# Minibinder substitutions along a thioesterase strand edge

The binder covers an exposed β-strand edge on its target, a thioesterase family protein, together with a neighboring helix and the surrounding loops. Its first strand pairs with that edge, while its first helix lies alongside against a mix of polar and hydrophobic side chains.

Target sequence: MAAASLPWRYPSPFTKLWQIDASHLDHYNHVNNVAYLSQAEALAWSHSNSLGLQFSDYQSLNRAMVIKRHELDYHLPSHEGDSLQCATWIISCDNRLTLKRQFQFICERRKKTVFEALTTFVCVSLDTGAPKRLPEPFKEVYGNACIEPSL

Starting binder sequence: GLEESLRKRFEAEFLALALRQFLSSGDLNANVFFPFVSLVMYRIGDRVYRFIFRFFLFFEKKSKILSVIIESKSKNGSSKREFRFQLPS

In silico complex, binder last:
Amino acid sequence: MAAASLPWRYPSPFTKLWQIDASHLDHYNHVNNVAYLSQAEALAWSHSNSLGLQFSDYQSLNRAMVIKRHELDYHLPSHEGDSLQCATWIISCDNRLTLKRQFQFICERRKKTVFEALTTFVCVSLDTGAPKRLPEPFKEVYGNACIEPSL
Amino acid sequence: GLEESLRKRFEAEFLALALRQFLSSGDLNANVFFPFVSLVMYRIGDRVYRFIFRFFLFFEKKSKILSVIIESKSKNGSSKREFRFQLPS
């Protein structure tokens, strides 16, 4: 649909439409930085769920993916009534501990990127909080979903 | 000013994120160390603000104390804040 024609950073994005309303705004009538990050978190879970991974699967395998690093770029303001196409990709999976996600939100009307993020996740043991290898079922899912580095 | 206001808002947001990550991944019956870094480029017109935030969360299971250290840097300044929380048994 309309999302397919937007200037995405990578092919085959997983996308969700985000309609901006007054609850998302700061005192400057721009979408606040918290709202972008909250939306990115929800999108990452939606993407993982679409790949067949649920939070309960992590729990049953004594695993969590924790954020080690966020790199955030707030390019342009977004305003009430804007429609943002929100995309994510898994761009790196070392098939052991580490997963990287790229996020890109594009305003449909302007066809311009308003927000980008690169997030590094590390797989940890729920029992100890220490790094622990991705379980085999998760390696297969993330590996298959990971886009090839063509950069 | 605006830079300080942005720093405070990002600090609050990232503290909340770090605590959420700890609660969802941490076993309160284990010692936990969770370092977390956020690099932010925030643009308003021709002005660009760049922040580096570092968070260190330490949980000691015997005492049930969560310690949080937040360090932040920007072009015009730096900050270090430390919090200690007694968690229920």

Nothing here is assayed: all structures and effects on binding are model predictions. Each step alters the baseline, meaning the best design so far, and is compared with it. Residues belong to the binder unless marked as the target's.

## Step 1: Leu2→Met/Phe10→Leu

For the Leu2→Met/Phe10→Leu variant, predicted affinity declines sharply. In the baseline helix, Phe10 rests against target Asn33 and Tyr74, while Leu2 makes no lasting target contact. The variant cannot be placed reliably. Leucine may be too small to replace the ring, though the substitutions are not separated.

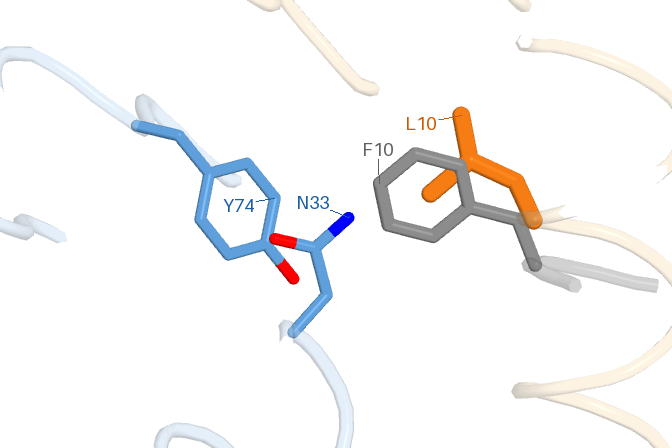
Phe10→Leu beside target Asn33 and Tyr74, with the old side chain gray, the new one orange and the target's residues blue. These views use one predicted model apiece and draw its polar contacts as dashes; the discussion ignores those that don't recur across predictions.

## Step 2: Gln21→Leu/Val48→Pro

Gln21→Leu/Val48→Pro yields a binder predicted to grip less firmly than the baseline. Helix residue Gln21 originally lies against target Val66 and Ile67, and Val48, in the second strand, has no steady target partner. The new contacts are uncertain. Proline lacks a backbone NH and could disturb the binder's own sheet.

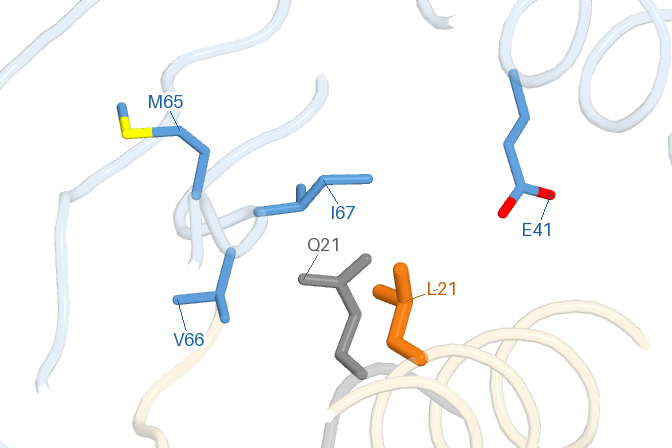
Gln21→Leu beside target Glu41, Val66 and Ile67.

## Step 3: Glu13→Leu/Gln21→Met

The Glu13→Leu/Gln21→Met variant is assessed here, and its modelled binding is much weaker than the baseline's. From the helix, Glu13 hydrogen-bonds to target Asn33 and touches target Val34. A leucine side chain cannot make that bond, and methionine removes the amide at position 21. No dependable arrangement emerges to distinguish their effects.

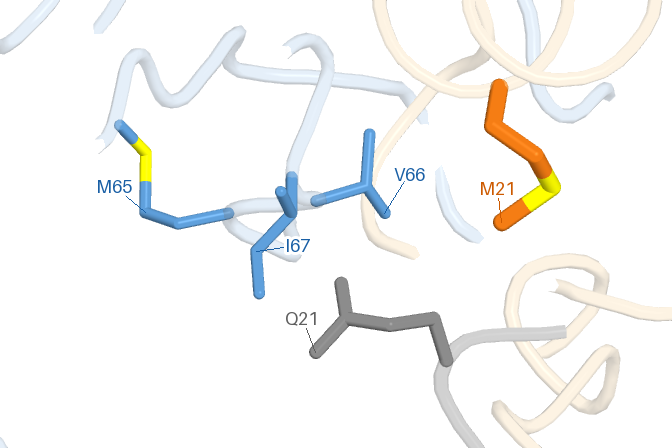
Gln21→Met overlaid on the baseline pose, near target Met65, Val66 and Ile67.

## Step 4: Glu13→Leu/Ser25→Met

Glu13→Leu/Ser25→Met is strongly unfavorable for predicted binding. Helix residue Ser25 only grazes target Ala64, Val66 and Leu126, and where methionine would sit is unresolved. Glu13→Leu recurs from step 3, which suggests the polar side chain matters, without isolating it.

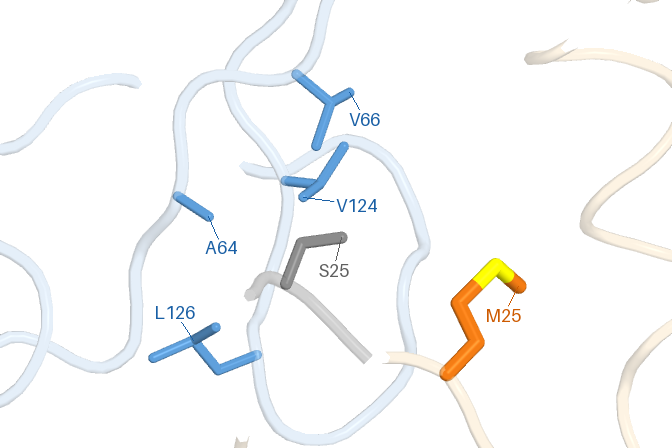
Ser25→Met overlaid on the baseline pose, near target Ala64, Val66 and Leu126.

## Step 5: Phe36→Trp/Tyr42→Phe

With Phe36→Trp/Tyr42→Phe, the modelled association seems to deteriorate greatly. In the baseline, loop residue Phe36 leans on target Ile67 and His70, and strand residue Tyr42 on target Tyr74. Both positions stay aromatic, yet the variant has no clear placement. Added bulk or the missing hydroxyl could be responsible.

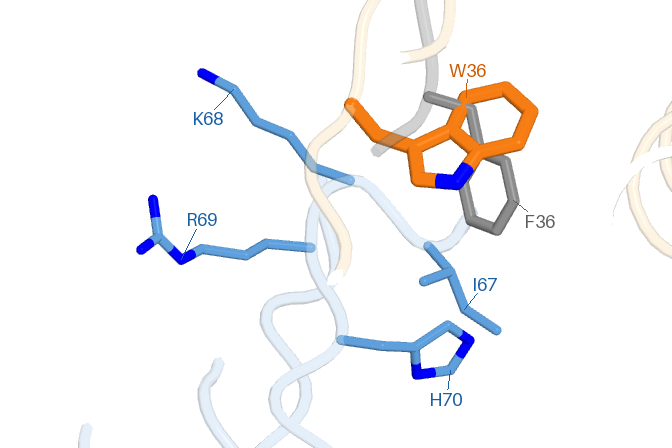
Phe36→Trp beside target Ile67 through His70.

## Step 6: Phe14→Leu/Leu17→His

For Phe14→Leu/Leu17→His, predicted binding is lower. Both original helix residues touch target Leu37, and Phe14 also reaches target Leu72. A smaller side chain and a more polar one plausibly cover this hydrophobic patch less well, although the new geometry is uncertain.

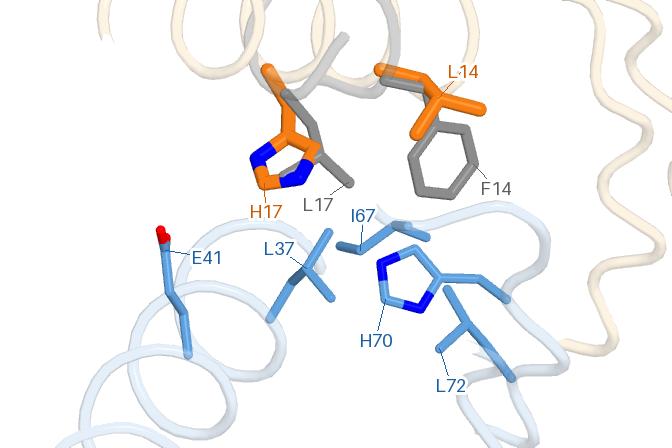
Phe14→Leu/Leu17→His overlaid on the baseline pose, near target Leu37, Ile67 and Leu72.

## Step 7: Met41→Ser/Arg43→Leu

For the Met41→Ser/Arg43→Leu variant, computed affinity falls steeply. Met41 and Arg43 both pair with the target strand through their backbones. Arg43 adds a salt bridge to target Asp73 and a hydrogen bond to target His75. Leucine's side chain can supply neither, a possible cause, but the variant gives no trustworthy complex to inspect.

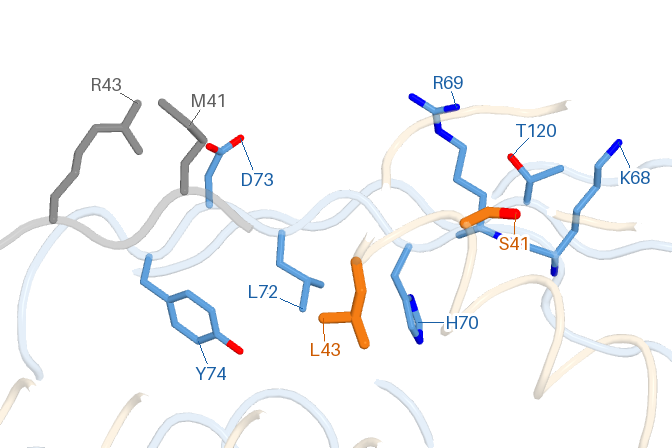
Met41→Ser/Arg43→Leu overlaid on the baseline pose, near target Leu72, Asp73 and Tyr74.

## Step 8: Arg20→Gln/Met41→Thr

Arg20→Gln/Met41→Thr yields a binder expected to grip more firmly, and it replaces the starting design as the baseline. At helix position 20, a salt bridge to target Glu41 becomes a hydrogen bond. Thr41 keeps the backbone bonds to target Leu72 and Tyr74 but loses methionine's contact with target Asp73, while Ser38 now meets target His70. These contacts do not clearly explain the gain. Threonine's preference for strands may contribute.

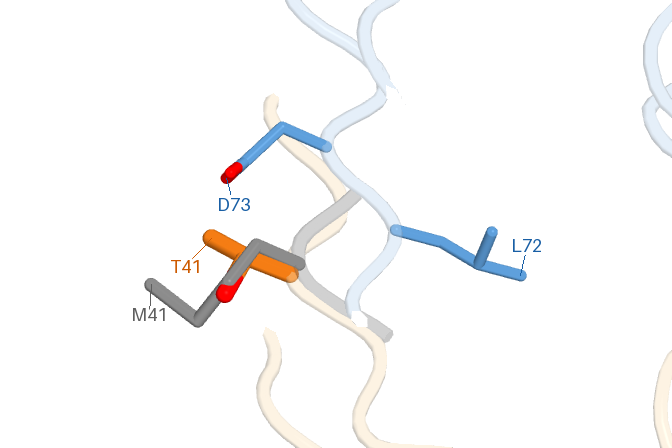
Met41→Thr beside target Leu72 and Asp73.

## Step 9: Leu17→Pro/Gln21→His

The variant assessed here is Leu17→Pro/Gln21→His, and its predicted binding is far weaker than the baseline's. Leu17 and Gln21 both touch target Ile67 in this baseline, and Gln21 hydrogen-bonds to its backbone. The variant finds no convincing fit, perhaps because proline distorts the helix carrying both positions.

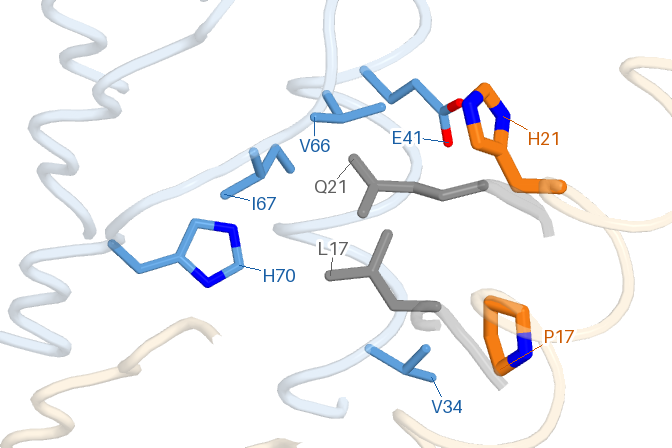
Leu17→Pro/Gln21→His overlaid on the baseline pose, near target Glu41, Val66 and Ile67.

## Step 10: Phe33→Ser/Leu39→Thr

Phe33→Ser/Leu39→Thr is highly unfavorable for computed binding. Loop residue Phe33 only brushes target Gly129. Leu39 pairs with the backbone of target His70 and Leu72 and lies against target Glu71. Both substitutions remove hydrophobic bulk that may support the fold or the interface, and the resulting contacts are unresolved.

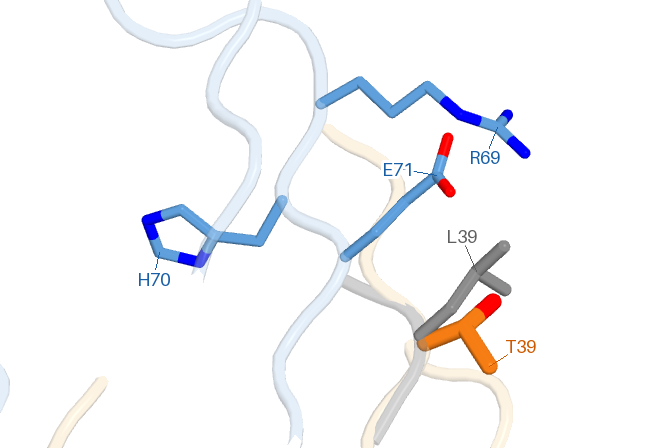
Leu39→Thr overlaid on the baseline pose, near target Arg69, His70 and Glu71.

## Step 11: Phe10→Leu/Leu39→Tyr

With Phe10→Leu/Leu39→Tyr, the predicted association seems to deteriorate. Tyr39 preserves the strand pairing and the contact with target Glu71, and also reaches target Arg69. Leu10 still touches target Asn33 but loses target Tyr74. That loss is the likelier cost, consistent with step 1.

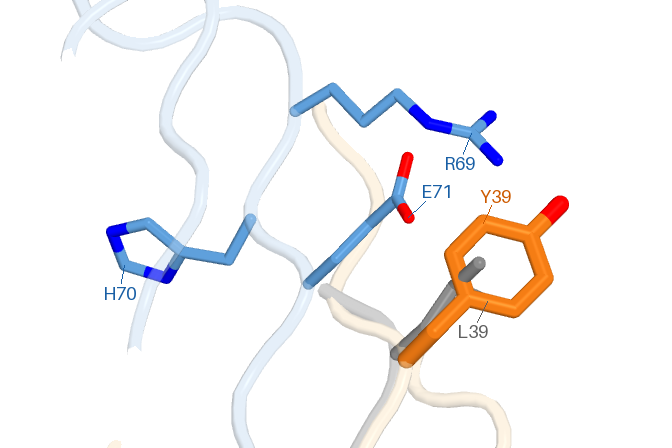
Leu39→Tyr beside target Arg69, His70 and Glu71.

## Step 12: Tyr42→Phe

For Tyr42→Phe, modelled binding is much lower. Tyr42 sits against target Tyr74, and removing just its hydroxyl leaves the binder without a reliable placement. This substitution alone could account for step 5. The baseline shows no hydrogen bond from the hydroxyl to the target, so the contacts leave its importance unexplained.

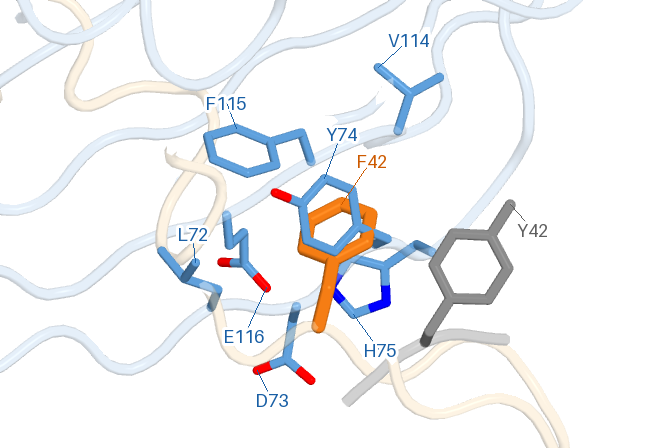
Tyr42→Phe overlaid on the baseline pose, near target Leu72 through His75.

## Step 13: Phe36→Asp

For the Phe36→Asp variant, predicted affinity improves greatly, and it becomes the baseline. Where Phe36 rests against target Lys68, Asp36 forms both a salt bridge and a backbone hydrogen bond with it. Matching this charge probably anchors the loop leading into the paired strand. The binder also shifts: Arg9 gains target Tyr28 and Glu13 gains target Asn32, while Phe14 leaves target Leu72 and Gln21 loses its bond to target Ile67.

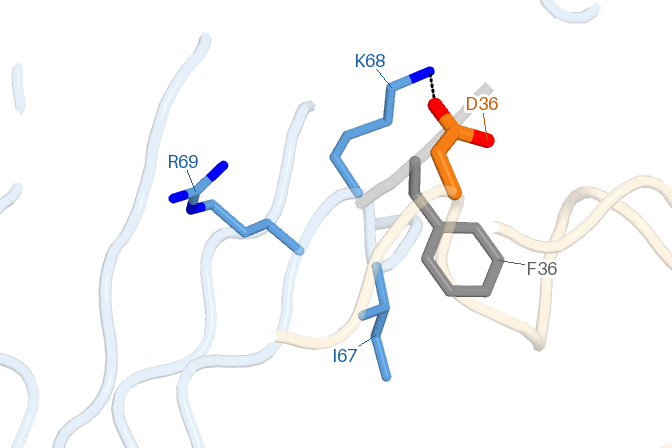
Phe36→Asp beside target Ile67, Lys68 and Arg69.

## Step 14: Val37→Glu/Thr41→Tyr

Val37→Glu/Thr41→Tyr yields a binder predicted to grip more firmly, and both substitutions enter the baseline. In the strand, Glu37 adds a salt bridge to target Arg69, which valine only touches. It keeps the backbone bond to target His70 but loses the one to target Lys68. Tyr41 retains the pairing and a contact with target Asp73 that Thr41 makes after step 13. In the loop, Asn31 and Phe33 gain contacts around target Val124 to Gly129. The charge pair may drive the gain, but neither substitution is isolated.

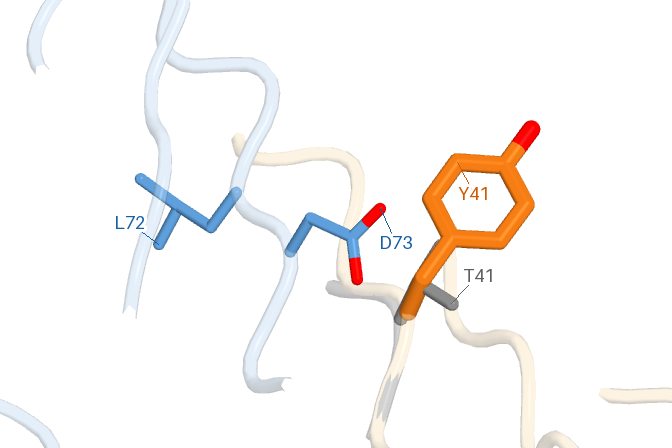
Thr41→Tyr beside target Leu72 and Asp73.

## Step 15: Phe10→Gln/Ser38→Thr

Assessed here is Phe10→Gln/Ser38→Thr, whose computed binding is much weaker than the baseline's. Strand residue Ser38 has only a glancing contact with target His70, whereas Phe10 lies against target Asn33 and Tyr74. The new complex is poorly defined, but exchanging that ring for a flexible amide seems the likelier cause.

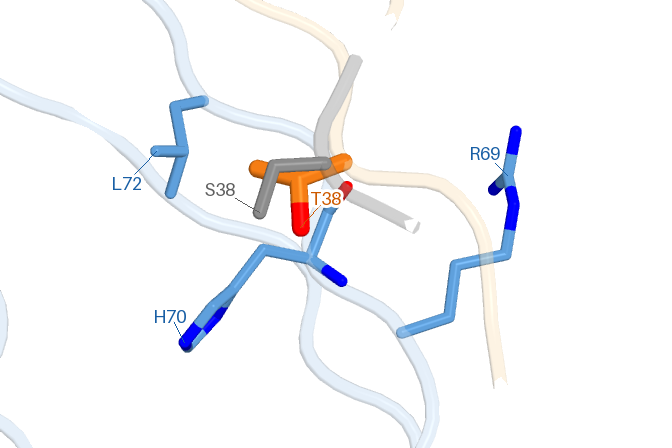
Ser38→Thr overlaid on the baseline pose, near target Arg69, His70 and Leu72.

## Step 16: Asn31→Leu/Ser38→Val

Asn31→Leu/Ser38→Val is about neutral for predicted binding, so the baseline stays. Leu31 keeps the loop's contact with target Thr128 but lacks asparagine's hydrogen bonds to the backbone of target Leu126 and Asp127. Val38 nestles against target His70 and Leu72, and Glu13 loses some contacts. Gains and losses may cancel.

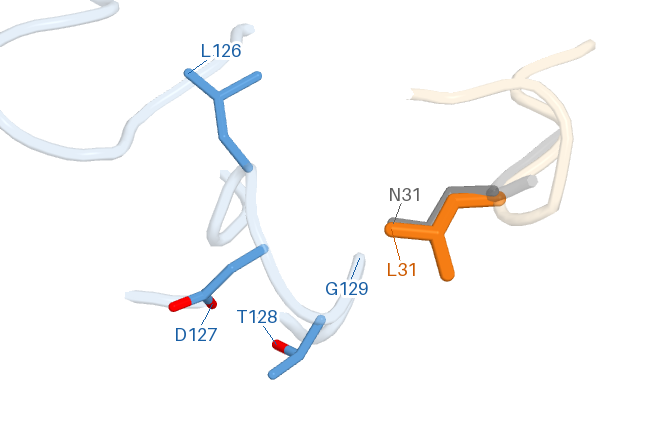
Asn31→Leu beside target Leu126 through Gly129.

## Step 17: Arg9→His/Tyr41→Arg

With Arg9→His/Tyr41→Arg, the modelled association seems to weaken. At helix position 9, the salt bridge to target Asp26 gives way to a hydrogen bond. Arg41 keeps the strand pairing and gains a salt bridge to target Asp73, while Asn31 loses its hold on target Leu126 through Thr128. The new charge pair apparently does not offset the losses.

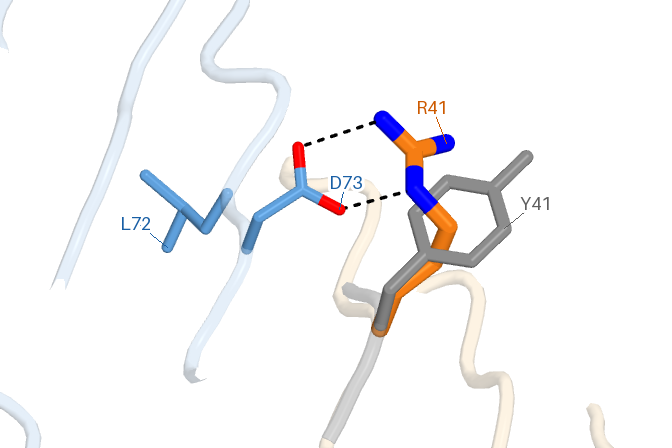
Tyr41→Arg beside target Leu72 and Asp73.

## Step 18: Gln21→Lys/Val40→Trp

For Gln21→Lys/Val40→Trp, expected binding is far lower. In this baseline, Gln21 hydrogen-bonds to target Glu41, and strand residue Val40 abuts target Tyr74. Lysine could in principle pair with the glutamate, but no credible bound arrangement appears. Tryptophan may overcrowd the space that valine fills.

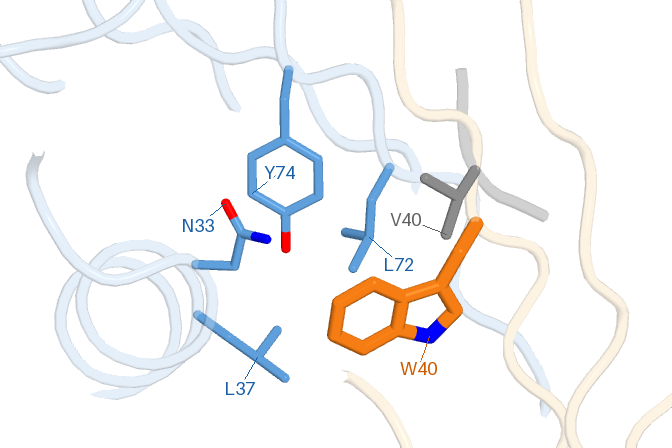
Val40→Trp beside target Asn33, Leu37, Leu72 and Tyr74.

## Step 19: Arg9→Lys/Phe10→Tyr

For the Arg9→Lys/Phe10→Tyr variant, predicted affinity declines sharply. Lys9 keeps the salt bridge to target Asp26 but loses arginine's contact with target Tyr28. Tyr10 still meets target Asn33 but touches target Leu72 in place of target Tyr74, and Asn31 loses its hydrogen bonds to the target loop. Side-chain shape appears to matter here beyond charge or aromaticity, though either substitution could be responsible.

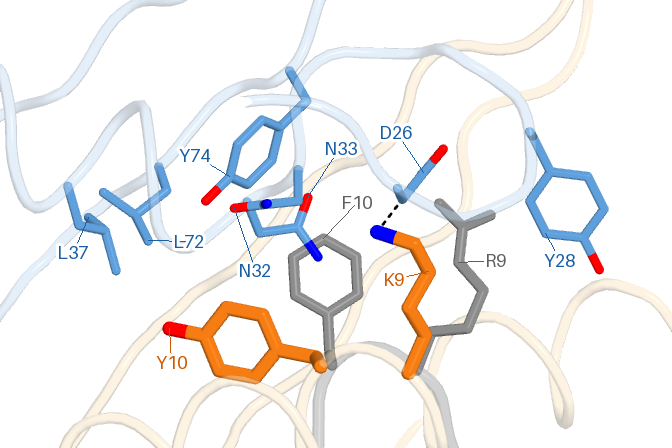
Arg9→Lys/Phe10→Tyr beside target Asp26, Tyr28, Asn33, Leu72 and Tyr74.

## Arg20→Gln/Phe36→Asp/Val37→Glu/Met41→Tyr

The best design overall comes from step 14 and carries these substitutions relative to the start. It is predicted to bind far better than the starting design, with a confidently modelled interface.

Final binder sequence: GLEESLRKRFEAEFLALALQQFLSSGDLNANVFFPDESLVYYRIGDRVYRFIFRFFLFFEKKSKILSVIIESKSKNGSSKREFRFQLPS

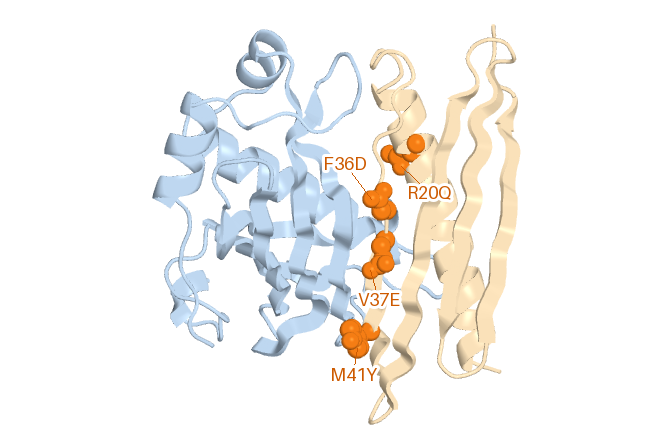
The final complex, with the target pale blue, the binder pale orange and side chains that differ from the start as orange spheres.

## What this target wants from a binder

The predictions favor backbone pairing along target Lys68 to Tyr74, supplied by binder positions 36, 37, 39, 41 and 43. Charges along this edge are complementary: Asp36 and Glu37 face target Lys68 and Arg69, and Arg43 faces target Asp73. Asp36 has the clearest support, since its gain appears in isolation. Position 41 maintains the pairing with quite different side chains.

Around target Tyr74, the favored set is Phe10, a compact Val40 and Tyr42 with its hydroxyl. On the helix, the best design keeps Arg9 for target Asp26 and Tyr28, polar Glu13 and Gln21 for target Asn33 and Glu41, and hydrophobic Phe14 and Leu17 over the patch at target Val34 and Leu37.

The predictions argue directly against Tyr42→Phe. Paired substitutions give more tentative reasons to avoid replacing Arg9 or Phe10, putting leucine at position 13 or 43, placing tryptophan at position 40, or introducing proline within a helix or strand.